A binder at this site on an AfsR/SARP family transcriptional regulator from bacteria faced a mixed chemical problem: covering aliphatic and aromatic side chains on helices and loops while accommodating the charged groups among them. All structures and binding effects described here were computed, and none was measured.

Target sequence: MLQAEVDLPGVRLTAAKSLEGHELTLEEIGTLSEDVLPGWHEEWATRAQDAFRLLRVQALEAACRSMAAAGHHDLAAQAGLAALAAEPLRESAADALICAHLLQGNRYEALRCYQEFARHLKDELGVRPDPALSERFDAIASSKAEQNGGEIPMSQTAEIEHLRGETVRDSRLPGR

Starting minibinder, 64 residues: SLKERIARKYDELVRLNRDKPGFDEFMSRIEEAIEEIFERFGSGSPIALFQVVVILEAAIEDSR

Each variant was made from, and compared with, the working design, meaning the best binder up to that point.

## Variant 1: A58→D

A58→D, in binder helix 3, was predicted to destabilize the complex strongly. Alanine had rested against target R47 and A48. Aspartate formed hydrogen bonds there, but the binder shifted and its V54 lost target A51 and F52, suggesting little room for a larger, charged group.

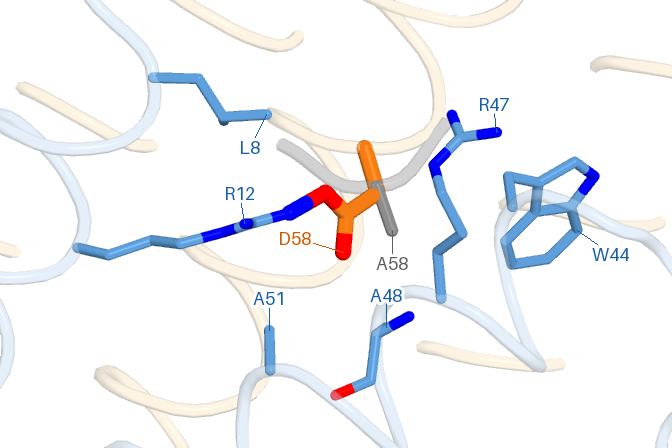
A58→D, with the old side chain gray, the new one orange and target residues, including W44, R47 and A48, blue. Throughout, dashed lines are the polar contacts of just the one model drawn; a bond that most other predictions lack is treated as absent in the text.

## Variant 2: V54→W and R64→Y

Together, V54→W in helix 3 and R64→Y at the binder's terminus were predicted to destabilize the complex. Tryptophan kept valine's contact with target A51 but traded A48 and F52 for L55. Arginine had only grazed target L8, and tyrosine found no lasting partner. The indole may have been too bulky, although neither replacement was tested alone.

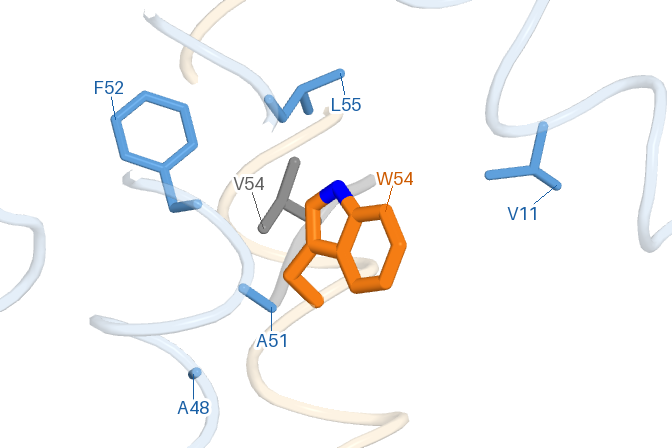
V54→W beside target A48, A51, F52 and L55.

## Variant 3: P46→I

P46→I, early in helix 3, was predicted to stabilize the complex and entered the working design. Proline had touched target H22, whereas isoleucine also reached L19, probably burying more nonpolar surface.

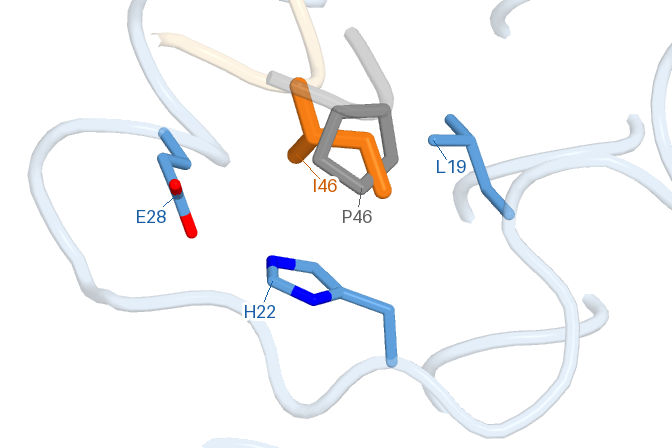
P46→I with target L19, H22 and E28.

## Variant 4: E61→H and D62→H

Strong destabilization was predicted for E61→H with D62→H, late in helix 3. Binder H61 hydrogen-bonded to target R47, which glutamate had touched, and to the E5 backbone. Binder H62 still met target W44 but lacked aspartate's hydrogen bond to that backbone and its salt bridge to R47. These losses may have contributed to the joint effect.

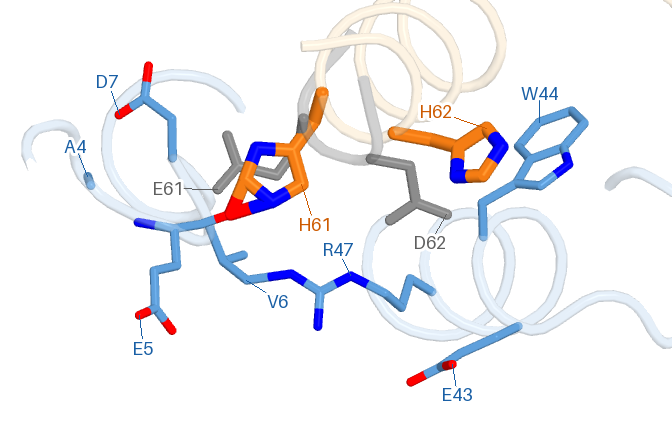
E61→H and D62→H near target E5, W44 and R47.

## Variant 5: D62→V

D62→V alone was predicted to destabilize the complex severely. The binder could not be placed reliably, leaving its new contacts unknown. Like histidine, valine lacks a carboxylate, which suggested that aspartate's bonds to target R47 and W44 outweighed any repulsion from nearby E43.

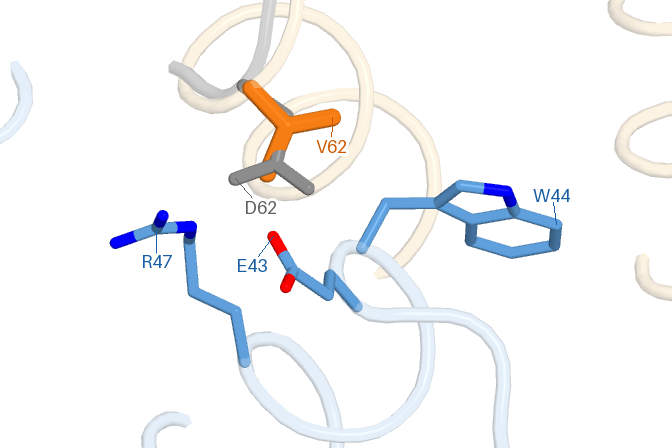
D62→V overlaid on the earlier design's pose, with target E43, W44 and R47.

## Variant 6: I30→Q

In helix 2, I30→Q was predicted to destabilize the complex greatly. Isoleucine had lain against target W44, and no dependable binding arrangement emerged with glutamine. A polar amide was presumably a poor substitute for hydrocarbon beside the indole ring.

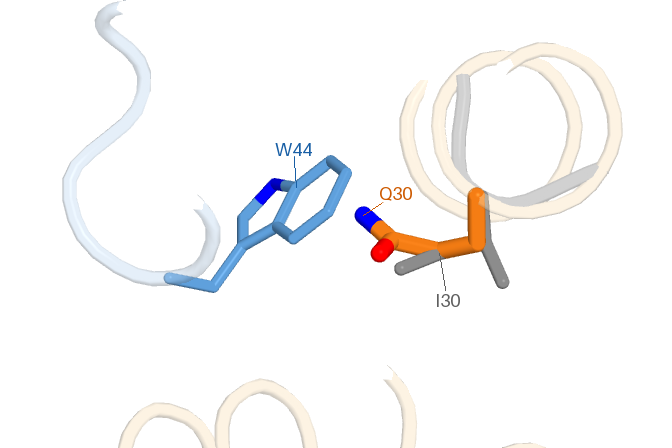
I30→Q superimposed on the earlier design's pose, beside target W44.

## Variant 7: F41→H

F41→H, in helix 2, left predicted stability essentially unchanged and was not retained. Both rings contacted target T31, so this position appeared to tolerate a more polar aromatic group.

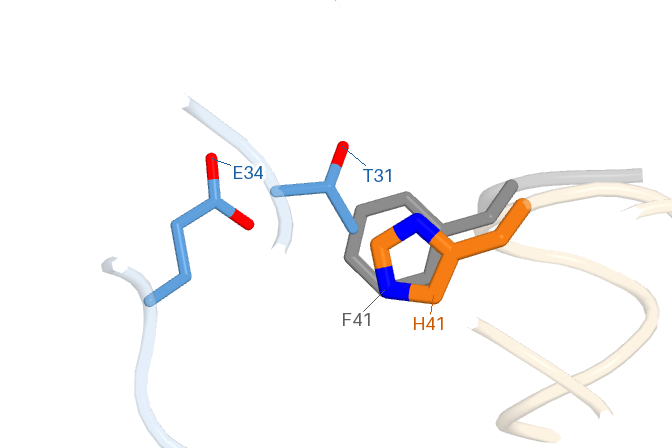
F41→H with target T31 and E34.

## Variant 8: S45→N

S45→N, in the loop before helix 3, was predicted to be about neutral. Serine had no persistent partner, while asparagine hydrogen-bonded to target T31. That bond may only have repaid the cost of displacing water, and the working design kept serine.

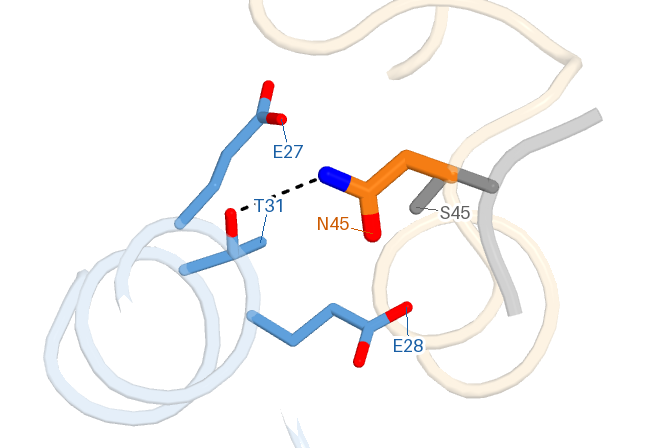
S45→N near target E27, E28 and T31.

## Variant 9: I47→Y

The helix 3 replacement I47→Y was predicted to destabilize the complex strongly. Isoleucine had fitted against target E28, T31 and L32, whereas tyrosine left T31 and reached L19 and L24. The binder moved and its I46 lost target L19, consistent with crowding by the larger ring.

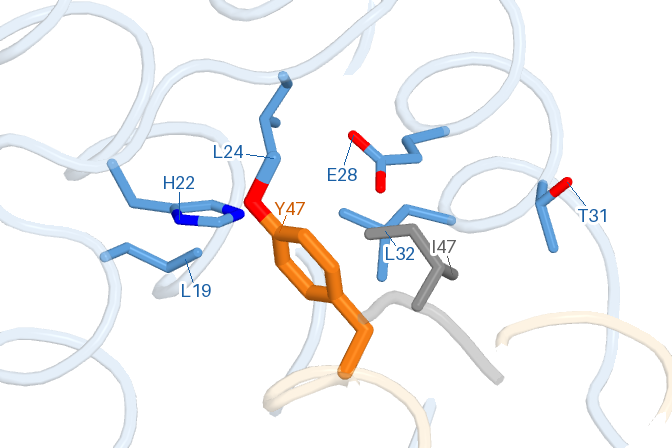
I47→Y among target L19, L24, E28, T31 and L32.

## Variant 10: Q51→Y

Destabilization was predicted for Q51→Y, in helix 3. Tyrosine preserved glutamine's contacts with target V36 and F52, but the pose changed, and packing was lost between binder I55 and target V36 and between binder E36 and target W40. Accommodating the ring apparently disturbed the fit elsewhere.

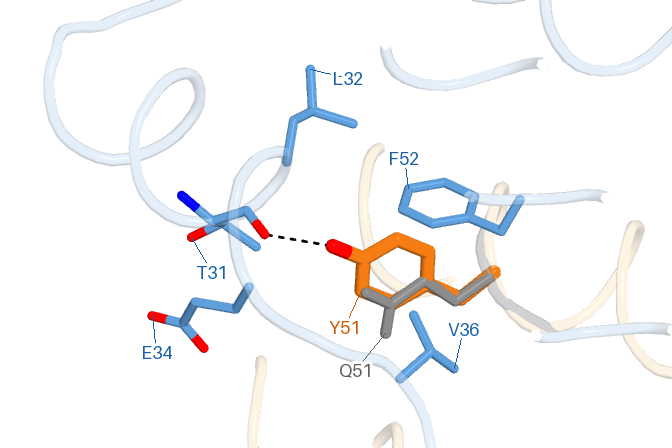
Q51→Y beside target V36 and F52.

## Variant 11: A58→D

A58→D, now in the working design carrying I46, was again predicted to destabilize the complex strongly. Aspartate kept alanine's neighbors and added a salt bridge to target R12, yet binder V54 lost target F52 and binder E61 lost target R47. The new charge pair seemingly could not offset poorer packing.

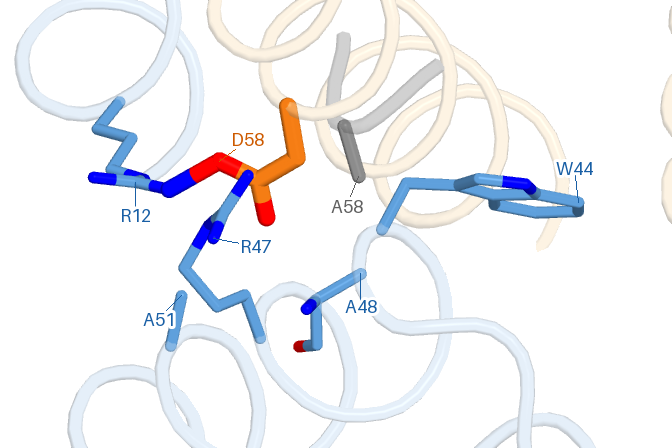
A58→D with target R12, R47 and A48.

## Variant 12: F50→I and V54→I

The helix 3 pair F50→I and V54→I was predicted to stabilize the complex, and both were carried forward. Position 50 exchanged target L32, F52 and L55 for A15 and L19, while position 54 kept A48 and F52 but left A51. Binder R5 also gained a salt bridge to target E5. Branched aliphatic side chains may have suited this nonpolar surface better, but their separate contributions were unresolved.

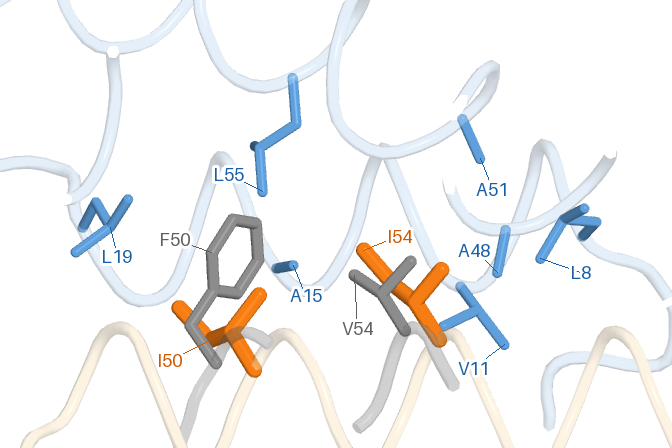
F50→I and V54→I near target A15, L19, A48 and A51.

## Variant 13: R5→Y and E32→N

Combining R5→Y in helix 1 with E32→N in helix 2 was predicted to destabilize the complex. Tyrosine touched target V6 in place of the salt bridge to E5, and asparagine gave up glutamate's contact with target W40. The binder shifted, and its A33 lost target L37 and W40. Either replacement could have been responsible.

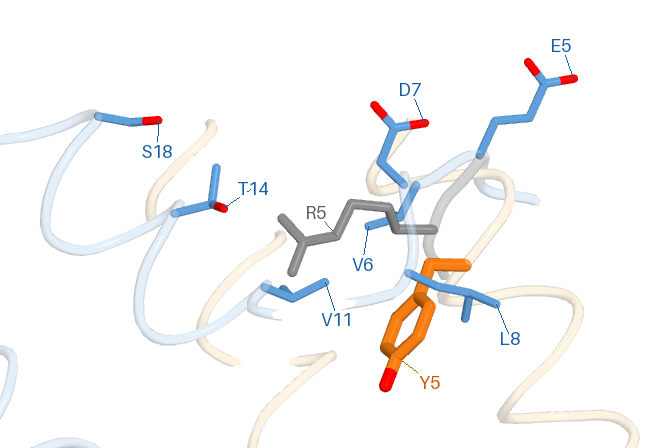
R5→Y beside target E5, V6 and V11.

## Variant 14: A58→L

A58→L was predicted to destabilize the complex greatly. Alanine in this working design touched target L8, W44 and A48, with a backbone hydrogen bond to R47. Leucine contacted L8, R47 and A48 but lost W44 and that bond. Since charged and nonpolar replacements fared alike, size was the likelier constraint.

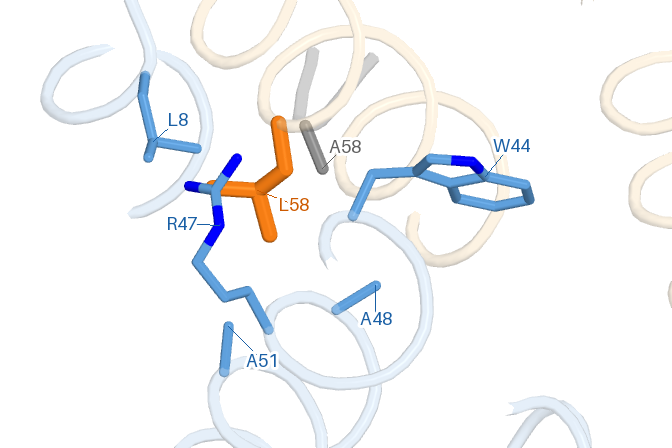
A58→L among target L8, W44, R47 and A48.

## Variant 15: S45→N

S45→N, repeated with binder I50 and I54 present, was predicted to stabilize the complex and was retained. Unlike serine, asparagine both hydrogen-bonded to and nestled against target T31, while binder R40 gained contacts with target P38 and the D35 backbone. The T31 bond had also formed in variant 8, so the benefit probably depended on the surrounding fit.

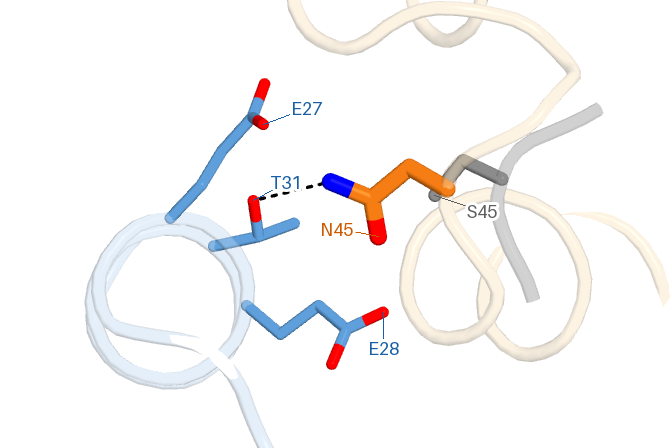
S45→N with target E27, E28 and T31.

## Variant 16: N45→Q and I47→Y

N45→Q with I47→Y was predicted to destabilize the complex severely. The longer glutamine lost the hydrogen bond to target T31 and merely brushed E28. Tyrosine kept target L32 and gained L19 but abandoned E28, T31 and F52. Variant 9 suggested that tyrosine could account for much of the effect, leaving glutamine's share uncertain.

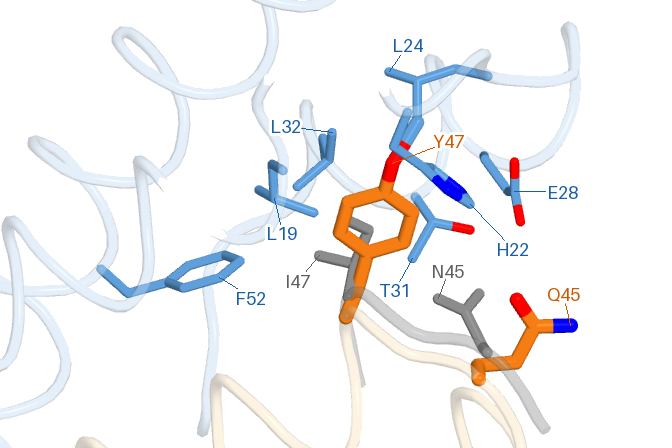
N45→Q and I47→Y near target L19, E28, T31, L32 and F52.

## The resulting design

Variant 15 was the best overall. It carried S45→N, P46→I, F50→I and V54→I, which together were predicted to stabilize the complex greatly relative to the start, and its interface was modelled with confidence.

Final sequence: SLKERIARKYDELVRLNRDKPGFDEFMSRIEEAIEEIFERFGSGNIIALIQVVIILEAAIEDSR

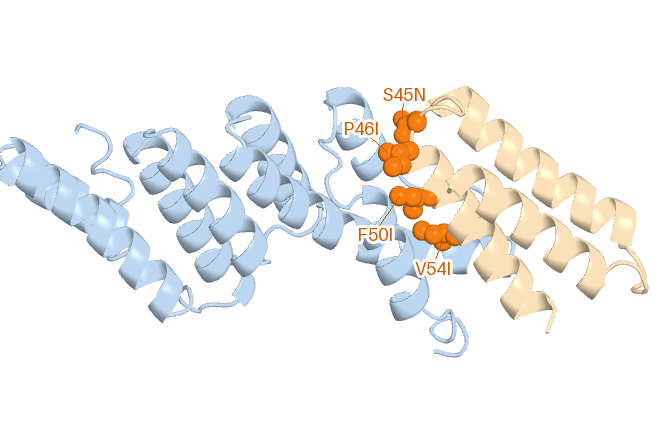
The whole final complex, with the target pale blue, the binder pale orange and side chains differing from the start as orange spheres.

Overall, the predictions favored branched aliphatic side chains along binder helix 3, with isoleucines at 46, 47, 50 and 54 covering target A15, L19, L32, A48 and F52. Around target W44, they favored nonpolar I30 and small A58 on the binder. The preferred polar contacts paired binder D62 with target R47 and, in the final context, binder N45 with target T31. Binder A33, E36 and I55 covered the patch around target L37 and W40 but were never varied.

The predictions argued against enlarging binder position 58, placing tyrosine at 47 or 51, introducing an amide at 30 or removing the carboxylate at 62. An added hydrogen bond or salt bridge did not by itself ensure a gain in predicted stability.